# Antibody Fv variants against a Pseudomonadota cold-shock protein

Target cold-shock protein: MTGTGTTKWYNMHKGIGFITHDGSKEDVIVRLATLHAAGLAQLAEGQRLEFEARMGSQGLEAIMVRPI

Starting Fv: VH: QVQLVQSGAEVKKPGASVKVSCKGSGYGFKGIEAHWVRQAPGQRLEWIGEIMSKIRYTKYNQKFKGRVTLTVDISASTAYMELSSLRSEDTAVYYCARDKSPKSWYLYIWGQGTLVTVSS VL: DVVMTQSPLSLPVTPGEPASISCRSSQSLVDPNGDILLNWYLQKPGQSPQLLIYGASNRASGVPDRFSGSGSGTDFTLKISRVEAEDVGVYYCMQSMEFPLTFGQGTKVEIK

A model of the two together, with the target as the first chain:
């Protein structure tokens, strides 16, 4: 899955959060390692992102993000 | 209301392992996270680790390096803490607890505690 | 690890009088967003810990307003404006700024 979405929440102390996909309204897991690859230390609630996600055993997970 | 109900007291010998369960129940519980905290007699509370089952998230206190394993059975709404290579200083009451929500950072709901006694 | 230091460790009180408990952290508990990651718990005799205060000053649901928390940075205070018999137990501060999560030594409050 690729698309745009909005940060639902990000817990900077745990290094994990969720992006809500604009089209499907599905929640996509985002982890600190993916943010670091994009030059980000954290996300703000409501922050807009372009992302690529992959389906895993625990649900959709972002493998790449970019601020927009 | 979410409630956390833990397994009963255990008596173990040094070198053994113990596995404590923590079952979540009540309206609104999804079993997505559990913290584990212990309290030895007369000592302060000590955080062991945290697991969030649906997002492959586990964090351990390095003090327990290699001896603790946290798991979840989602279908049973049950979290488990296994502590191996038990020593007498592992005698404690073991609590499970959870955050109010995945984005919070405080332990909101606590289980009743499980006494684990390690004696020779 | 972040070291949490409470004082006093024992606090005998007369019912109806105020009580004050101090907690100090070895580093700032203020995150980049300005949130304060300091929480207070009460463990009544024979019971599990229960949350009293989160974020240094926010009372948890059902906690009476005689309990208040204050502080920022490294210095924090829990106050009980008028101690009641049901307030006996051990009070703990906890930080959630860094892993591992760490607790203070506890302050035992008891009626004298």
């Amino acid at each position: 899955m690729t698309g745009t979405g909005t940060t639902k929440w990000y817990n900077m102390h745990k290094g994990i959060g969720f992006i809500t996909h604009d089209g499907s309204k599905e929640d996509v897991i985002v982890r600190l390692a993916t943010l670091h690859a994009a030059g980000l230390a954290q996300l703000a609630e409501g922050q807009r992102l372009e992302f690529e996600a992959r389906m895993g055993s625990q649900g959709l997970e972002a493998i790449m993000v970019r601020p927009i | 209301q979410v409630q956390l109900v833990q397994s009963g007291a255990e008596v173990k010998k040094p070198g053994a392992s113990v596995k404590v369960s923590c079952k979540g129940s009540g309206y609104g519980f999804k079993g997505i996270e559990a913290h584990w905290v212990r309290q030895a007699p007369g000592q302060r509370l000590e955080w062991i680790g945290e697991i969030m089952s649906k997002i492959r998230y586990t964090k351990y206190n390095q003090k327990f390096k290699g001896r603790v394993t946290l798991t979840v059975d989602i279908s049973a709404s049950t979290a488990y803490m296994e502590l191996s290579s038990l020593r007498s200083e592992d005698t404690a009451v073991y609590y499970c607890a959870r955050d109010k929500s995945p984005k919070s950072w405080y332990l909101y709901i606590w289980g009743q505690g499980t006494l684990v006694t390690v004696s020779s | 690890d972040v070291v949490m230091t409470q004082s006093p460790l024992s606090l005998p009180v007369t019912p109806g009088e105020p009580a004050s408990i101090s907690c100090r952290s070895s580093q700032s508990l203020v995150d980049p967003n300005g949130d304060i990651l300091l929480n207070w718990y009460l463990q009544k005799p024979g019971q599990s810990p229960q949350l009293l205060i989160y974020g240094a000053s926010n009372r948890a649901s059902g906690v009476p307003d005689r309990f208040s928390g204050s502080g920022s940075g490294t210095d924090f205070t829990l106050k009980i404006s008028r101690v009641e018999a049901e307030d006996v137990g051990v009070y703990y501060c906890m930080q959630s700024m860094e892993f591992p999560l760490t607790f203070g030594q506890g302050t035992k409050v008891e009626i004298k």

The site comprised a strand surface bearing W9, N11, I16, F18, I29 and R31, a loop bearing M12, H13 and K14, and outlying residues such as Q42, E45 and Q58. In the starting design, CDR-H2 covered I16, F18 and I29, CDR-H3 lay against W9, and the light chain gathered around H13. H:E50 and H:D99 formed salt bridges with K14.

H: and L: mark the binder's heavy and light chains, each numbered sequentially; target residues have no prefix. All structures and outcomes here were computed, and none was verified by measurement. Each step made one replacement in the reference, the best design up to that point, and only improvements were carried forward.

## CDR-H2 over the strands

The first step, H:S53→Y, enlarged a serine that only grazed Q58. The prediction left the binder about as potent as the starting design. The tyrosine found no lasting partner on the target, which probably explains why the ring added nothing.

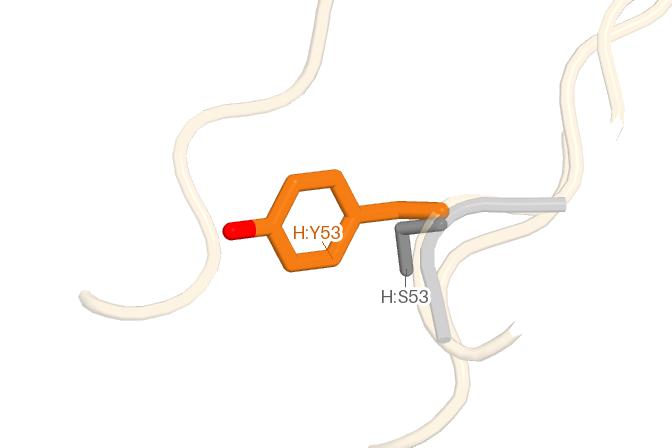
H:S53→Y, with the old side chain gray and the new one orange; target residues, blue in other close-ups, are too distant to be drawn. Only one of the repeated predictions is pictured each time, with dashes for its possible hydrogen bonds; the text counts only contacts that most of the models share.

H:I55→W replaced an isoleucine that rested on I16, F18 and I29 and hydrogen-bonded to R31 through its backbone. Predicted binding was on par with the reference. Tryptophan kept the backbone bond and exchanged I29 for W9, while H:M52 gained contact with K14. The extra bulk apparently redistributed the packing without net benefit.

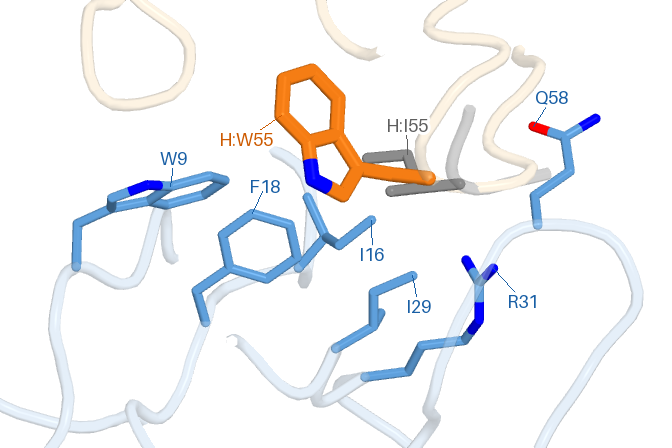
H:I55→W among target W9, I16, F18, I29 and R31.

H:K54→H altered a lysine in marginal contact with I29 and Q58. With this replacement, binding was expected to be comparable. Histidine merely brushed F18 and Q58, suggesting that neither side chain contributed much in this setting.

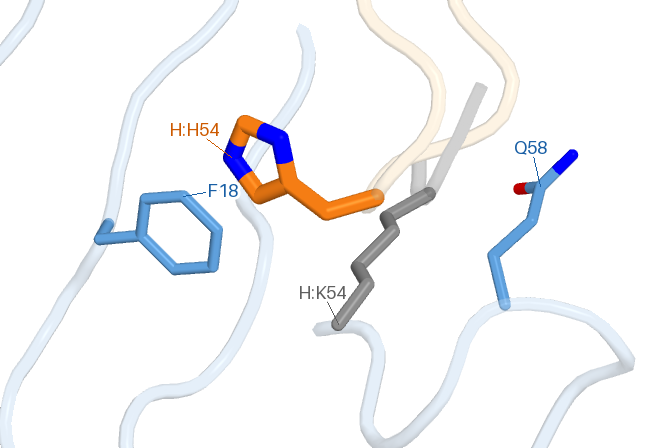
H:K54→H beside target F18 and Q58.

## Around the N11–K14 stretch

H:W105→N put a small amide in place of a CDR-H3 tryptophan that had no stable contact with the target. Predicted affinity improved greatly, and the variant became the reference. Asparagine hydrogen-bonded to N11 and lay against H13. A compact group able to donate and accept hydrogen bonds probably suited this polar spot better than a bulky indole.

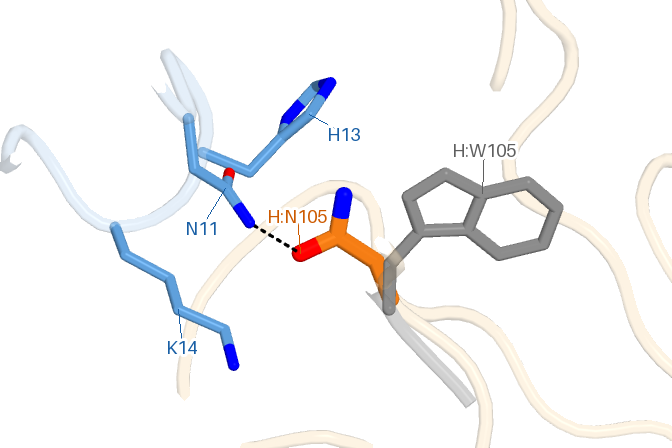
H:W105→N with target N11, H13 and K14.

L:N33→W replaced a CDR-L1 asparagine that touched M12 and hydrogen-bonded to Q42. The predicted effect was much weaker binding. Tryptophan still met M12 and also reached A44, but the Q42 bond disappeared. Added nonpolar surface seemingly could not make up for that polar link.

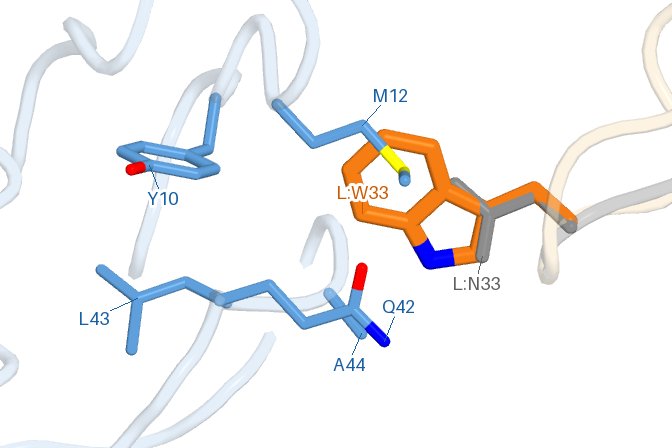
L:N33→W near target M12, Q42 and A44, with the old binder laid onto the new pose.

H:M52→S shortened a CDR-H2 methionine that lightly touched K14 and I16. The variant showed poorer computed binding. Serine made no persistent contact, and H:E50 stopped packing against K14. The longer nonpolar side chain may have helped organize the surroundings of that lysine.

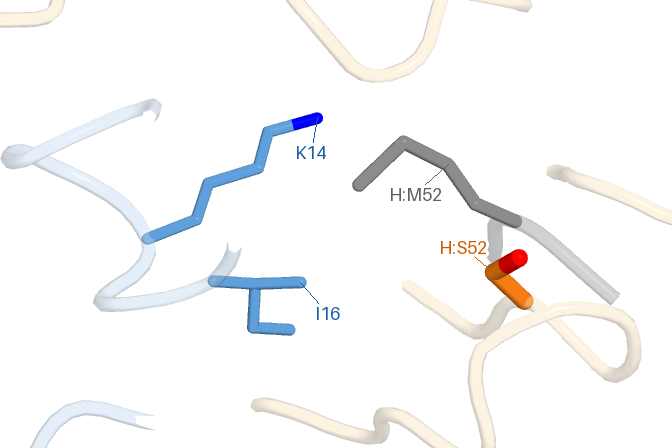
H:M52→S near target K14 and I16.

L:N33→L returned to the asparagine that contacted M12 and Q42, this time with a side chain of similar size. It was predicted to make the binder less potent. Leucine preserved the M12 packing but could not hydrogen-bond to Q42. Since tryptophan had lost the same bond, the amide's polarity probably mattered here.

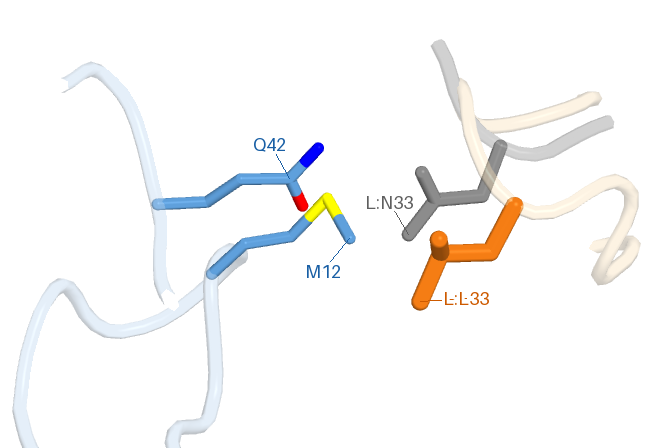
L:N33→L with target M12 and Q42.

H:P102→T replaced a CDR-H3 proline that sat against W9 and made a backbone hydrogen bond to N11. Modelled binding was worse than that of the reference. Threonine retained both interactions, but H:N105 lost its packing on H13. Proline's restricted backbone may have held the loop in a shape that positioned H:N105.

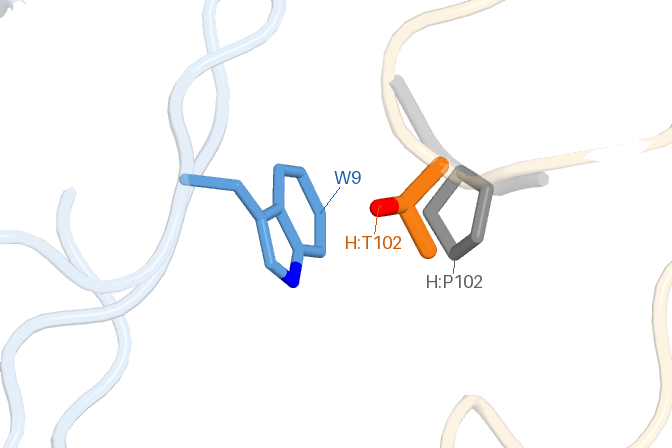
H:P102→T beside target W9.

H:N105→G removed the side chain that bonded to N11 and leaned on H13. With glycine there, binding was expected to be far poorer. No reliable bound arrangement emerged, so new contacts could not be assigned. Loss of the amide and a more flexible loop were both plausible causes.

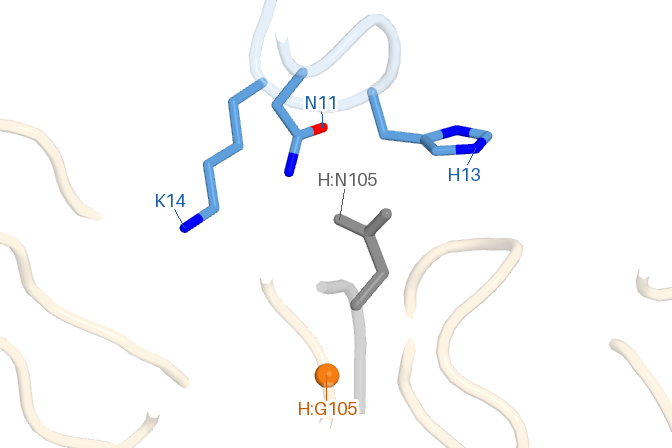
H:N105→G with target N11, H13 and K14.

L:F99→Y added a hydroxyl to the CDR-L3 ring lying against K14. Predicted affinity stayed about level with the reference. Tyrosine kept that packing and hydrogen-bonded to K14, but the packing of H:E50 on K14 and of L:N33 on M12 was lost. The gain and losses may have cancelled.

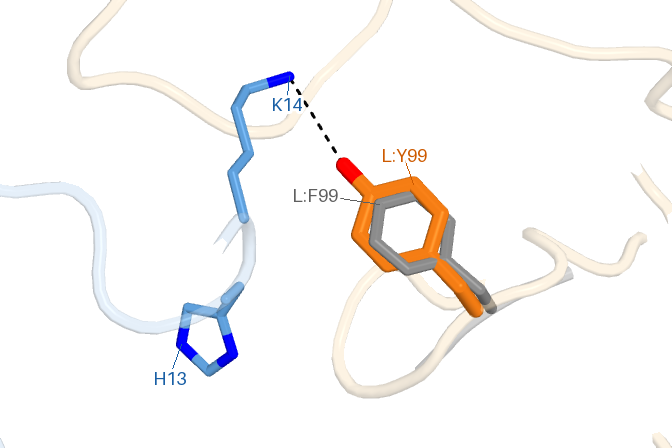
L:F99→Y beside target H13 and K14.

## CDR-H2 near I29 and the light chain near H13

H:I55→A trimmed the isoleucine covering I16, F18 and I29. The computed effect was stronger binding, and this variant became the reference. Alanine retained I16, F18 and the backbone bond to R31, while H:R56 took over the I29 contact and H:M52 reached W9. A small side chain may have let the loop settle against the strands in a way that neither isoleucine nor tryptophan allowed.

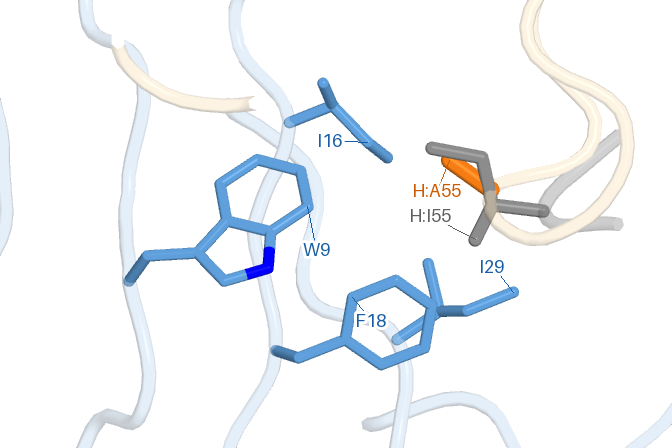
H:I55→A among target W9, I16, F18 and I29.

H:R56→N replaced an arginine that lay along I29, Q58 and G59, with hydrogen bonds from its own backbone to R31 and to the backbone of Q58. The variant showed essentially unchanged predicted binding. Asparagine kept the R31 bond and Q58 packing and added a hydrogen bond to S57, perhaps offsetting its shorter reach.

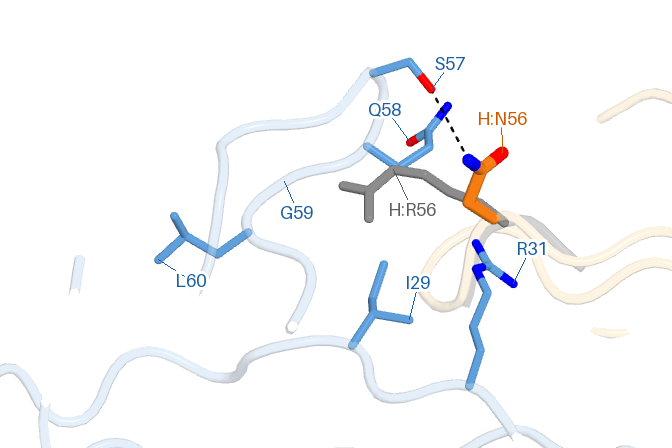
H:R56→N near target I29, R31, S57, Q58 and G59.

L:L37→H put a polar ring in place of a CDR-L1 leucine resting on H13. In the prediction, this rendered the binder less potent. The new histidine both touched and hydrogen-bonded to H13; H:M52 also gained K14 and I16, and H:R56 formed a salt bridge with E61. However, H:N105 no longer packed against H13. That loss, or the cost of burying a polar ring, may have outweighed the gains.

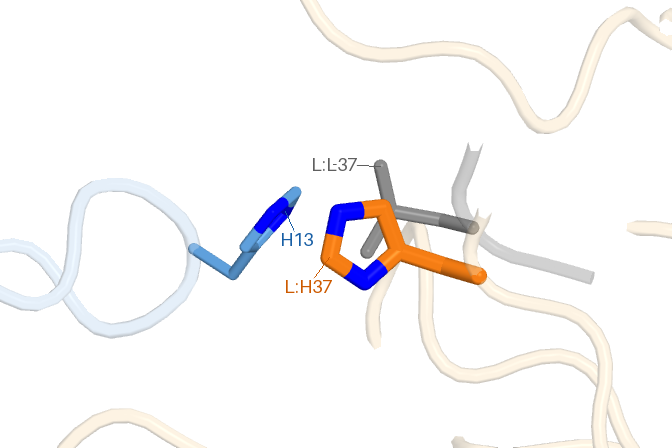
L:L37→H beside target H13.

H:R56→G stripped the side chain from the arginine spanning I29, Q58 and G59. Computed binding was on par with the reference. Glycine only skimmed R31 and Q58. Together with the asparagine result, this suggested that the arginine's contacts brought little net benefit.

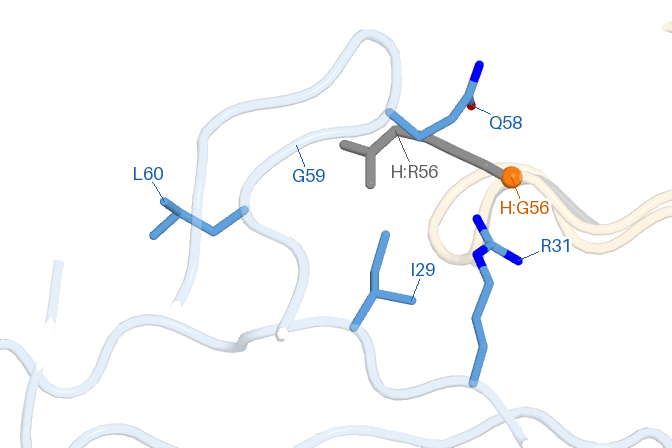
H:R56→G near target I29, R31, Q58 and G59.

L:S96→I introduced a branched nonpolar side chain at a CDR-L3 serine that scarcely reached H13. Binding after this replacement was expected to be poorer. Isoleucine also made little contact, while H:N105 and L:M97 lost their packing on H13 and H:P102 lost its backbone bond to N11. The added bulk probably disturbed the neighbouring loops.

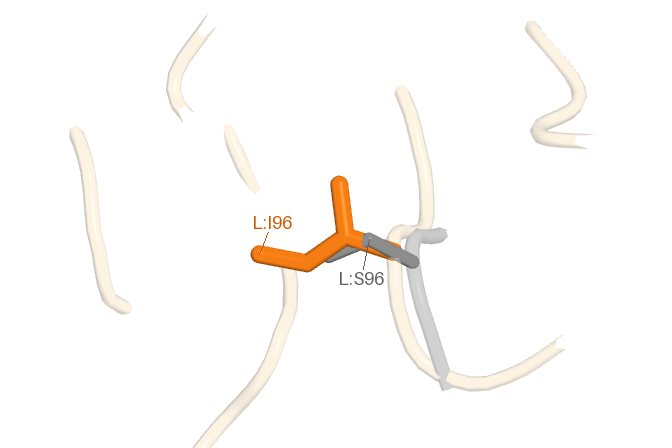
L:S96→I, with no target residue close enough to be drawn.

## The heavy chain near W9 and K14

H:E33→Q neutralized a CDR-H1 glutamate at the fringe of K14. Predicted affinity was retained. Glutamine stayed just as peripheral, and H:R56 lost its I29 packing and its bond to the Q58 backbone. The negative charge at this position appeared dispensable.

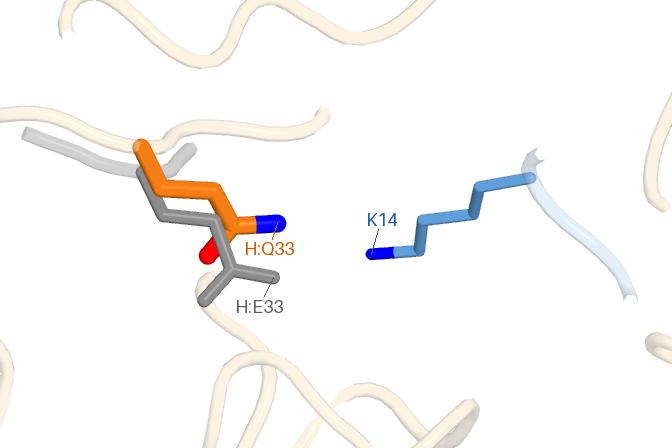
H:E33→Q near target K14.

H:E33→F exchanged the same glutamate, with its faint K14 contact, for an aromatic residue. The modelled effect was stronger binding, making this the new reference. Phenylalanine packed against W9, K14 and I16, although H:R56 lost I29 and H:K103 lost a backbone bond to N11. The ring probably covered nonpolar surface, including the lysine's hydrocarbon stem, that glutamate and glutamine had left unused.

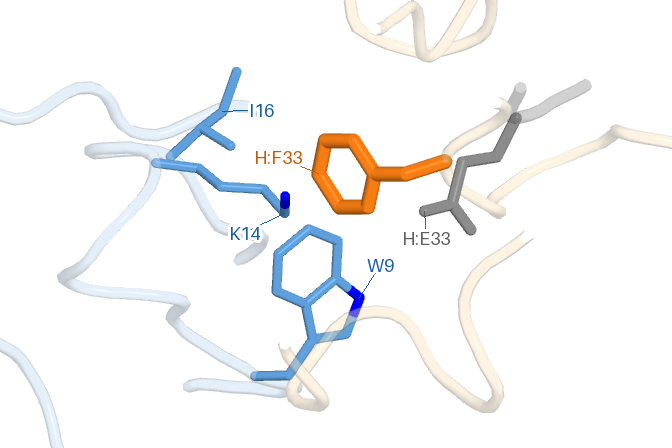
H:E33→F with target W9, K14 and I16.

H:M52→L replaced the methionine, by then resting on W9, with a branched side chain of similar size. The variant showed about the same computed binding and was not carried forward. Leucine maintained the W9 contact, though H:A55 lost its packing on I16 and F18. Given the serine result, nonpolar bulk seemed more important here than exact shape.

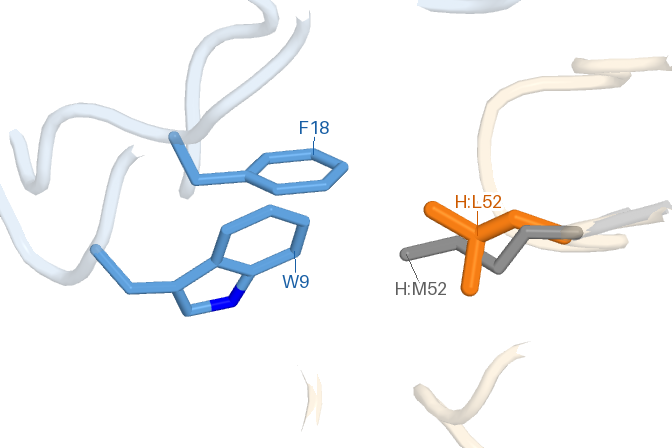
H:M52→L near target W9 and F18.

## The interface as a whole

The best design combined H:W105→N, H:I55→A and H:E33→F. It was predicted to bind far better than the start, with a confidently modelled interface.

Final Fv: VH: QVQLVQSGAEVKKPGASVKVSCKGSGYGFKGIFAHWVRQAPGQRLEWIGEIMSKARYTKYNQKFKGRVTLTVDISASTAYMELSSLRSEDTAVYYCARDKSPKSNYLYIWGQGTLVTVSS VL: DVVMTQSPLSLPVTPGEPASISCRSSQSLVDPNGDILLNWYLQKPGQSPQLLIYGASNRASGVPDRFSGSGSGTDFTLKISRVEAEDVGVYYCMQSMEFPLTFGQGTKVEIK

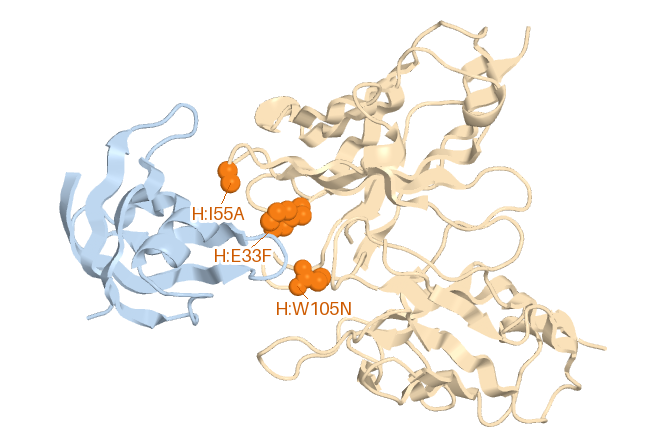
The whole final complex, with the target pale blue, the binder pale orange and side chains that differ from the start as orange spheres.

The predictions favored compact polar residues where the target offered hydrogen bonds: asparagine at H:105 for N11 and H13, and at L:33 for Q42. Over W9, I16 and F18 they favored nonpolar side chains sized to the space, with an aromatic ring at H:33, methionine or leucine at H:52, alanine at H:55 and proline at H:102. The salt bridges from H:E50 and H:D99 to K14, and from H:K103 to E45, remained in the final model, although those positions were never varied. H:53, H:54, H:56 and L:99 tolerated the replacements tried.

The predictions disfavored nonpolar replacements at L:33, glycine or tryptophan at H:105, and serine at H:52. They also argued for preserving the fit around H13: threonine at H:102, histidine at L:37 and isoleucine at L:96 each cost H:N105 its packing there and lowered predicted binding, even when new contacts formed elsewhere.